An exposed β-strand edge poses two chemical problems for a binder: its backbone needs precisely placed hydrogen-bond partners, and the nonpolar side chains beside it need a close-fitting cover. The site studied here, on heat shock protein HSP20 from Syntrophoarchaeum, presented both to a nanobody. All structures and binding effects described below came from computational prediction, and none was measured.

Target sequence: MVDLPEEVFTTPPRDPIVDLFLADGEIHVTCELLGVDEESIHVCVKERTLVIHATGGMDIHTREIWLPVPVETDEIKKHYKNGVLEIILKQRSS

Starting nanobody: QVQLQESGGGLVQAGGSLRLSCAASGQTFGLRAMGWFRQAPGKEREFVALILLREGIRYYADSVQGRFTISRDNAETTVYLQMNSLKPEDTAVYYCAAARRFPPTREDDFDYWGQGTQVTVSS

Predicted structure:
């Protein structure tokens, strides 16, 4: 019986990269988001959660990211390039 | 019960690097978040970095953006703080902290604390 080549086995998925930085009354979010159609990317904030929804081919991508401070929900800037989504949120004034 | 042990502190010249480690032991399976705080002489303890252990999402204070990286091992019982481009302002005692609660919105939400490790950055 012939052994299967080792390169046939699958590698476990790694965690997608999500980083948040608190800067000058803003939150800067960098999110790895591979294999999506840029035009399908939708971001919103619901309470303390940043929600990212996108599609690519037949796949649906959803990310829910906890926000450590309240933010303005109507001033969301986003930029997608090379599989990385950058989001800028403004911290809400008390 | 969870015990946290920091290591990797020391004296380093400005522009240098250090890597802090925090090993968690005991009943670690329920931890939701681990992170780092620091306290410089005469100042309030401040947030540095946090990782959500299930989600892998990483949060950073503005003062360390682009210079520090938090990570975890695959077993999720040890976290690391890679500190690059160190400045004298980074001199502090660095504390590891862990929380069972999600989300950990306040310092009080961290249930377990290490003893701290000194980092000193000379000019």
């Amino acid at each position: 019986m012939v052994d299967l080549p080792e390169e046939v086995f699958t590698t476990p998925p790694r965690d997608p990269i999500v980083d948040l930085f608190l800067a000058d009354g803003e939150i800067h979010v960098t999110c790895e988001l591979l294999g999506v159609d840029e035009e399908s990317i939708h971001v919103c904030v619901k309470e303390r959660t940043l929600v990212i929804h996108a599609t690519g081919g037949m796949d649906i991508h959803t990310r829910e990211i906890w926000l450590p401070v309240p933010v303005e929900t109507d001033e969301i800037k986003k930029h997608y390039k090379n599989g990385v989504l950058e989001i800028i949120l403004k911290q809400r004034s008390s | 019960q969870v015990q946290l042990q920091e290591s990797g502190g020391g004296l380093v010249q400005a522009g240098g690097s250090l890597r802090l480690s925090c090993a968690a032991s005991g009943q670690t399976f329920g931890l939701r978040a681990m992170g780092w705080f620091r306290q410089a002489p005469g100042k309030e303890r401040e947030f540095v970095a946090l990782i959500l252990l299930r989600e892998g999402i990483r949060y950073y204070a503005d003062s360390v953006q682009g210079r520090f990286t938090i990570s975890r091992d695959n077993a999720e019982t040890t976290v690391y703080l890679q500190m690059n481009s160190l400045k004298p302002e980074d001199t502090a005692v660095y504390y590891c902290a862990a929380a069972r609660r999600f989300p950990p919105t306040r310092e009080d939400d961290f249930d377990y604390w290490g003893q701290g490790t000194q980092v000193t950055v000379s000019s």

Residues are numbered sequentially along each chain, without an antibody numbering scheme. In the starting model, binder Arg58, Tyr60 and Asp62 paired their backbones with the target strand at Val18, Leu20 and Leu22. Binder Ile57 and Tyr59, in the CDR2 loop, covered nearby nonpolar residues, while the CDR3 loop gathered around target Trp66. Every mutation was made in the binder.

## Trial 1: Position 57

Ile57 to Trp underperformed the starting design in silico. Isoleucine had rested against target Val18 and Ile65, and tryptophan kept both while reaching target Glu64. Elsewhere, binder Leu50 gained contact with target Trp66, but binder Tyr60 lost contact with target Asp19. The bulky indole may have shifted the fit along the strand, so reaching more residues did not mean fitting better.

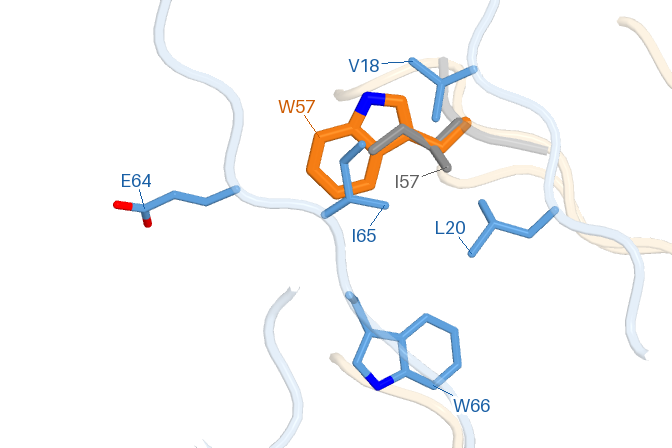
Ile57 to Trp is shown near target Val18, Glu64 and Ile65, with the old side chain gray, the new one orange and target residues blue. The close-ups each come from a single predicted structure, whose polar contacts are dashed; the description keeps to bonds found in a majority of the models.

## Trial 2: Positions 50, 58 and 105

Together, Leu50 to His, Arg58 to Tyr and Thr105 to Ser greatly underperformed the start in silico. Arg58 had formed a salt bridge with target Asp19, while Thr105 lay against target Trp66 and Leu50 grazed it. The variant could not be placed reliably, leaving its contacts unknown. Losing the charge pair was one plausible cause, but this trial could not separate the mutations.

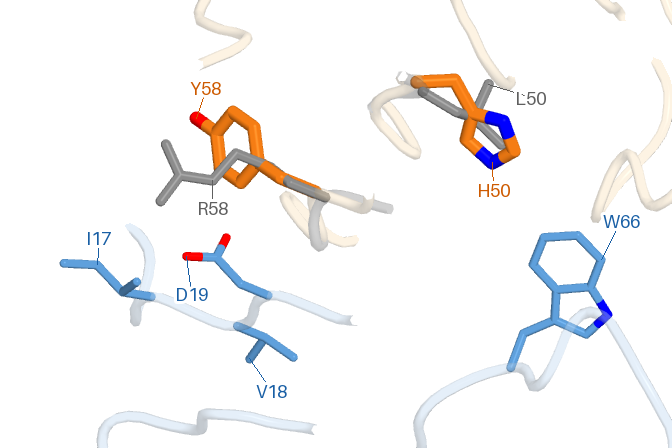
Arg58 to Tyr and Leu50 to His are overlaid on the earlier pose near target Asp19 and Trp66.

## Trial 3: Position 58

Arg58 to Tyr alone also underperformed the start by a wide margin in silico, again without a dependable binding geometry. Tyrosine could in principle make the same backbone hydrogen bonds to target Val18 and Leu20, but it offered no positive charge to Asp19. This suggested that the arginine side chain helped hold the paired strands in register.

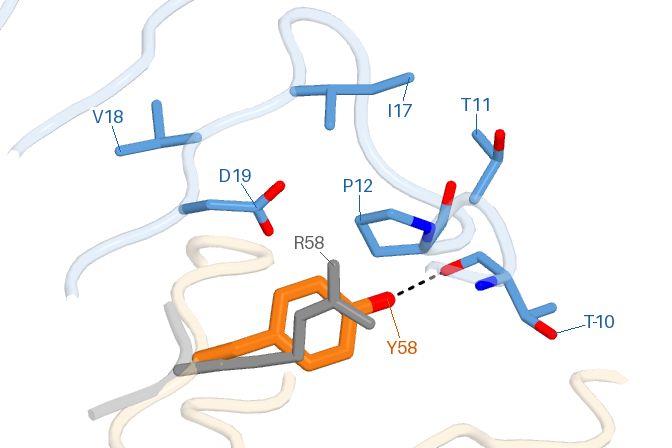
Arg58 to Tyr is shown with target Ile17, Val18 and Asp19.

## Trial 4: Position 59

Changing Tyr59 to Arg gave a variant that greatly underperformed the start in silico. Tyrosine had nestled among target Leu20, Trp66 and Pro68 and hydrogen-bonded to the backbone of Trp66. No trustworthy complex emerged with arginine. A flexible, charged side chain was probably a poor substitute for a ring that combined nonpolar coverage with a well-placed hydroxyl.

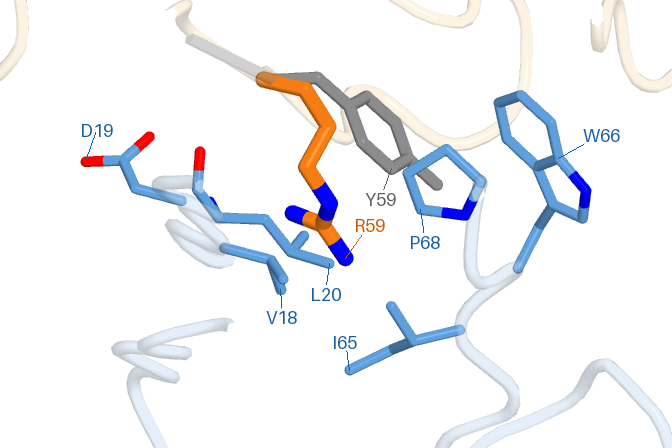
Tyr59 to Arg is overlaid on the earlier pose beside target Leu20, Trp66 and Pro68.

## Trial 5: Position 105

Thr105 to Pro outperformed the start in silico and became the running best. Threonine had contacted target Trp66, whereas proline settled against target Leu22 and Pro68. Binder Arg58 also added close packing to its salt bridge with target Asp19. Proline's nonpolar ring likely suited its new neighbours, and its restricted backbone may have steadied CDR3.

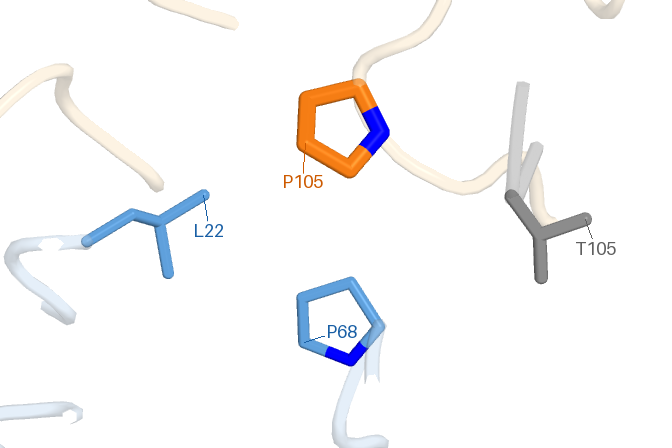
Thr105 to Pro is shown near target Leu22 and Pro68, with the old binder overlaid on the new pose.

## Trial 6: Positions 57, 103 and 104

The combination of Ile57 to Tyr, Pro103 to Met and Pro104 to Ile greatly underperformed the running best in silico. Tyr57 retained the contacts with target Val18 and Ile65. Met103 made a backbone hydrogen bond to target Trp66, which Pro103 had only brushed, while position 104 gave up Trp66 for a glancing contact with target Pro68. These modest changes did not explain so large a decline.

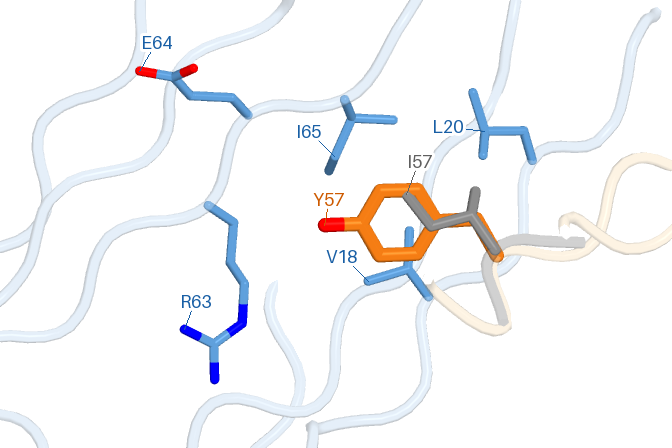
Ile57 to Tyr is shown with target Val18, Leu20 and Ile65.

## Trial 7: Positions 58, 103 and 104

With Arg58 to Ile, Pro103 to Glu and Pro104 to His, the design heavily underperformed the running best in silico. Its position on the target was uncertain. The mutations removed the charged partner of target Asp19 and put polar groups where prolines had bordered target Trp66. The first change echoed trial 3, although the others could also have contributed.

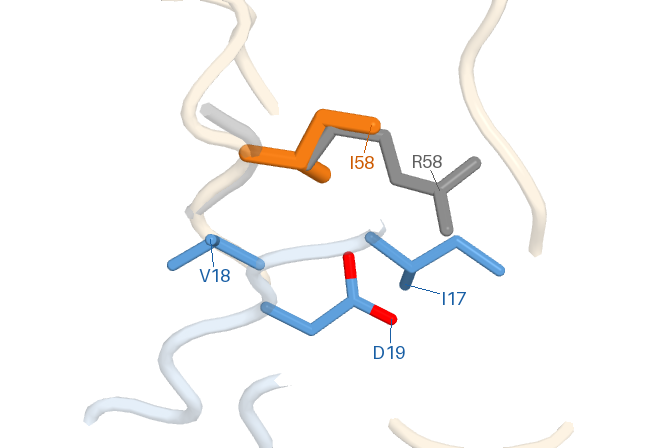
Arg58 to Ile is overlaid on the earlier pose near target Ile17, Val18 and Asp19.

## Trial 8: Positions 57 and 58

Pairing Ile57 to His with Arg58 to Ile greatly underperformed the running best in silico, and no convincing arrangement was found. Histidine was more polar than the isoleucine that had covered target Val18 and Ile65, and Ile58 could not form a salt bridge with target Asp19. Both positions were plausibly mismatched to their former partners.

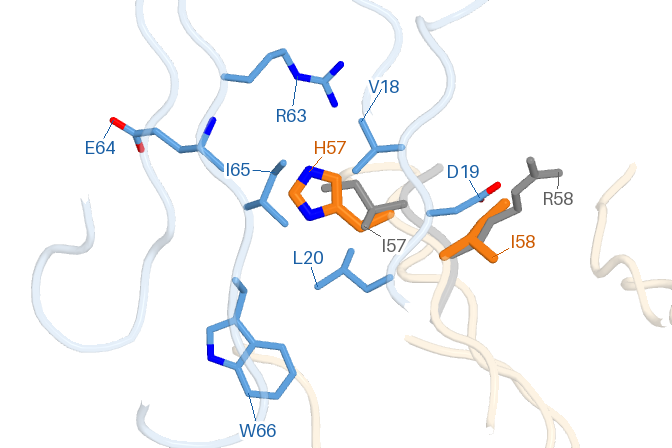
Ile57 to His and Arg58 to Ile are overlaid on the earlier pose near target Val18, Asp19 and Ile65.

## Trial 9: Positions 55, 57 and 104

A variant carrying Glu55 to Gln, Ile57 to Val and Pro104 to Phe underperformed the running best in silico. Position 55 remained at the fringe of target Asp15. The shorter Val57 kept target Val18 but lost Ile65, position 104 moved from target Trp66 to Pro68, and binder Arg58 packed less closely against target Asp19. Uncovering Ile65 may have mattered, though its effect was not isolated.

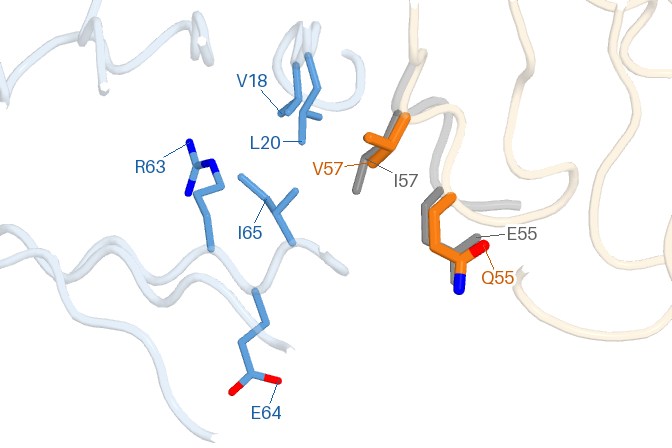
Ile57 to Val and Glu55 to Gln are shown with target Val18 and Ile65.

## Trial 10: Positions 57, 58 and 102

Ile57 to Val, Arg58 to Asn and Phe102 to Ile together underperformed the running best by a large margin in silico. The original residues had engaged target Val18, Ile65, Asp19 and Trp66, but the new model was too uncertain to assign contacts. Asparagine, though polar, lacked arginine's reach and charge, which offered one possible explanation.

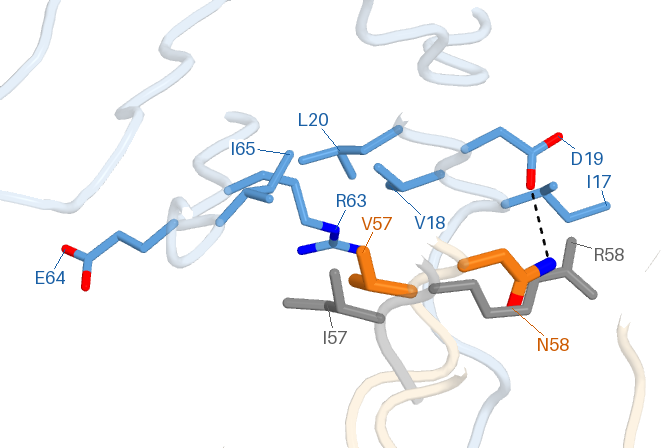
Arg58 to Asn and Ile57 to Val are shown with target Val18, Asp19 and Ile65.

## Trial 11: Positions 55, 57 and 58

Combining Glu55 to Ser, Ile57 to Tyr and Arg58 to His produced a design that greatly underperformed the running best in silico. It had no reliable placement. Glu55 had been peripheral, so suspicion fell more on the added bulk beside target Val18 and Ile65, and on histidine, which is mostly uncharged at neutral pH, facing target Asp19.

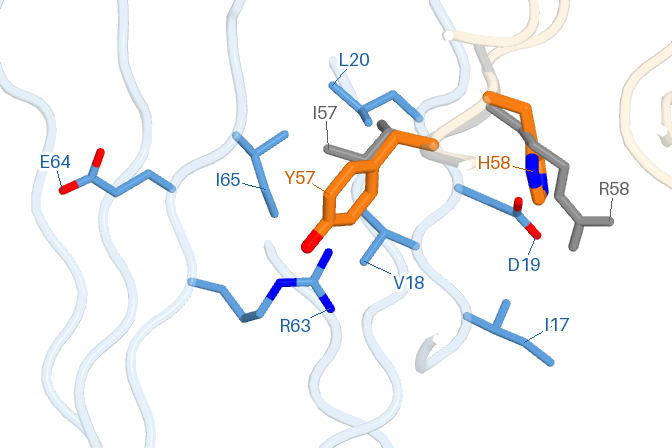
Ile57 to Tyr and Arg58 to His are overlaid on the earlier pose near target Val18, Asp19 and Ile65.

## Trial 12: Positions 102, 104 and 109

Phe102 to Leu, Pro104 to Ile and Asp109 to Ser jointly outperformed the running best in silico and were carried forward with Pro105. Leu102 stayed against target Trp66, while position 104 switched from Trp66 to target Pro68. Binder Pro103 gained a backbone hydrogen bond to Trp66, although Arg58 lost some packing against target Asp19. Position 109 made no lasting target contact before or after.

The loop may have benefited from spreading its nonpolar side chains across the patch, but no single mutation could be credited. Ile104 had also appeared in trial 6, showing why a group's result cannot be assigned to each member.

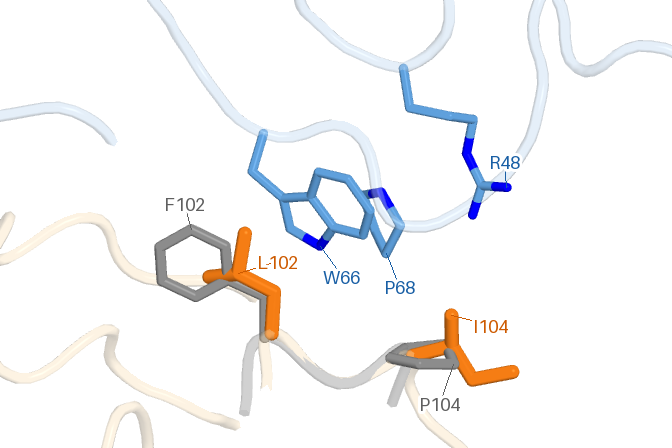
Pro104 to Ile and Phe102 to Leu are shown with target Arg48, Trp66 and Pro68.

## Trial 13: Positions 59 and 103

Tyr59 to His with Pro103 to Val heavily underperformed the running best in silico, and the binding geometry was left unresolved. Both original residues had hydrogen-bonded to target Trp66. Histidine's smaller, more polar ring probably could not reproduce tyrosine's reach or its coverage of target Leu20 and Pro68. That reading agreed with trial 4, though Val103 might also have disturbed the loop.

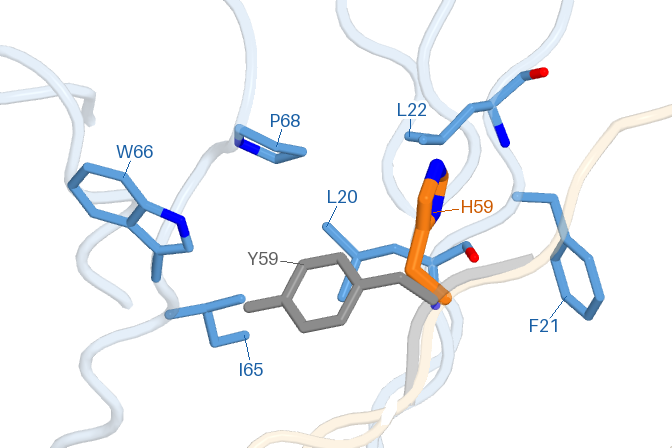
Tyr59 to His is overlaid on the earlier pose beside target Leu20, Trp66 and Pro68.

## Trial 14: Positions 103 and 106

With Pro103 to Leu and Arg106 to Tyr, the variant outperformed the running best in silico and replaced it. Arg106 had lacked a steady partner, whereas Tyr106 lay against target Leu22, Trp66, Pro68 and Val69 and made a backbone-to-backbone hydrogen bond with Pro68. Leu103 only skimmed the surface, giving up the hydrogen bond to Trp66.

The surroundings adjusted too. Binder Leu50 and Leu52 closed onto target Trp66, and binder Ile104 reached target Arg48, while Pro105 drew back from Leu22 and Pro68. Extending aromatic coverage was a plausible source of the gain, but Leu103 may have helped by freeing the backbone.

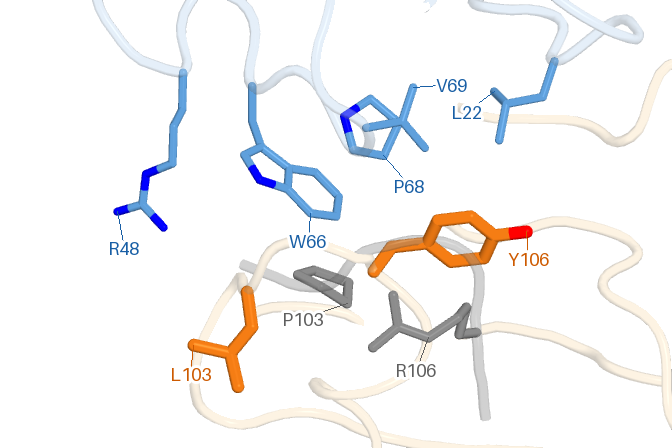
Arg106 to Tyr and Pro103 to Leu are shown near target Leu22, Trp66, Pro68 and Val69, with the old binder overlaid on the new pose.

## Trial 15: Position 56

Gly56 to Ala underperformed the running best in silico. Both residues made only marginal contact with target Val18, so the contacts offered no explanation. Glycine may have allowed a backbone turn, just ahead of the paired strand, that alanine adopted less easily.

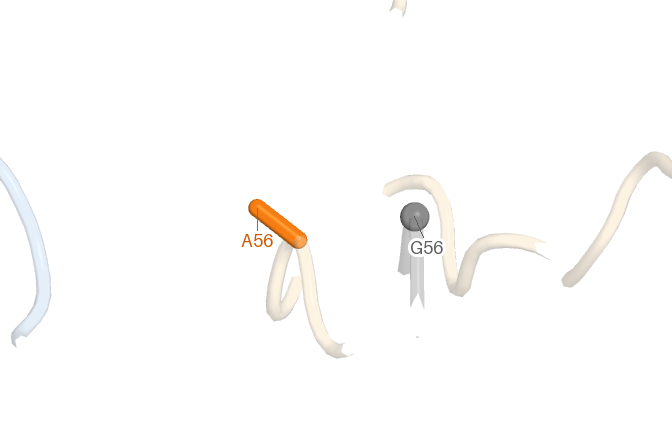
Gly56 to Ala is shown with no target residue close enough to be drawn.

## Trial 16: Positions 102, 103 and 105

Together, Leu102 to Pro, Leu103 to Pro and Pro105 to Thr greatly underperformed the running best in silico. Locally, little seemed amiss: Pro102 kept target Trp66, and the previously marginal positions 103 and 105 now met target Trp66 and Leu22, respectively. However, binder Leu50 and Leu52 lost their packing against Trp66, and Ile104 lost target Arg48. Relocating the prolines may have reshaped CDR3 at the expense of the wider interface.

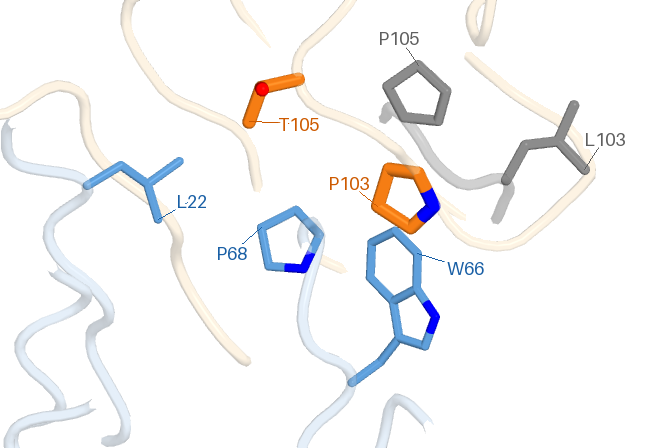
Leu103 to Pro and Pro105 to Thr are shown near target Leu22, Trp66 and Pro68, with the old binder overlaid on the new pose.

## The design and its lessons

The best design overall came from trial 14 and greatly outperformed the start in silico, with a confidently predicted interface. Its mutations all lay in CDR3: Phe102 to Leu, Pro103 to Leu, Pro104 to Ile, Thr105 to Pro, Arg106 to Tyr and Asp109 to Ser.

Final nanobody: QVQLQESGGGLVQAGGSLRLSCAASGQTFGLRAMGWFRQAPGKEREFVALILLREGIRYYADSVQGRFTISRDNAETTVYLQMNSLKPEDTAVYYCAAARRLLIPYEDSFDYWGQGTQVTVSS

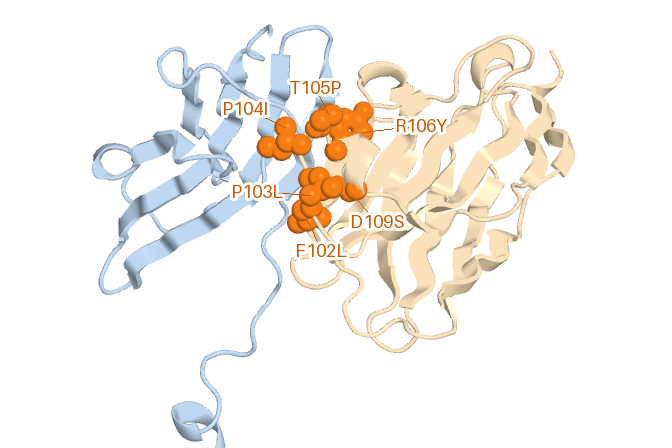
The final complex is shown with the target pale blue, the binder pale orange and the side chains that differ from the start as orange spheres.

The predictions favored keeping the strand pairing made by binder Arg58, Tyr60 and Asp62, supported by well-matched side chains. These were a medium-sized nonpolar Ile57 over target Val18 and Ile65, a long, positive Arg58 opposite target Asp19, and an aromatic, hydrogen-bonding Tyr59 among target Leu20, Trp66 and Pro68. A salt bridge from binder Arg72 to target Asp15 also persisted, though it was never tested.

In CDR3, the predictions favored broad hydrophobic coverage, with Leu102 on target Trp66, Ile104 across target Arg48 and Pro68 to Pro70, and Tyr106 spanning target Leu22, Trp66, Pro68 and Val69. Only Pro105 showed its benefit as a single mutation. The models argued against replacing Arg58 or Tyr59, putting a bulky ring at position 57 or adding a side chain at Gly56. On the less direct evidence of combined mutations, they also disfavored shortening Ile57 and moving prolines within the remodelled CDR3.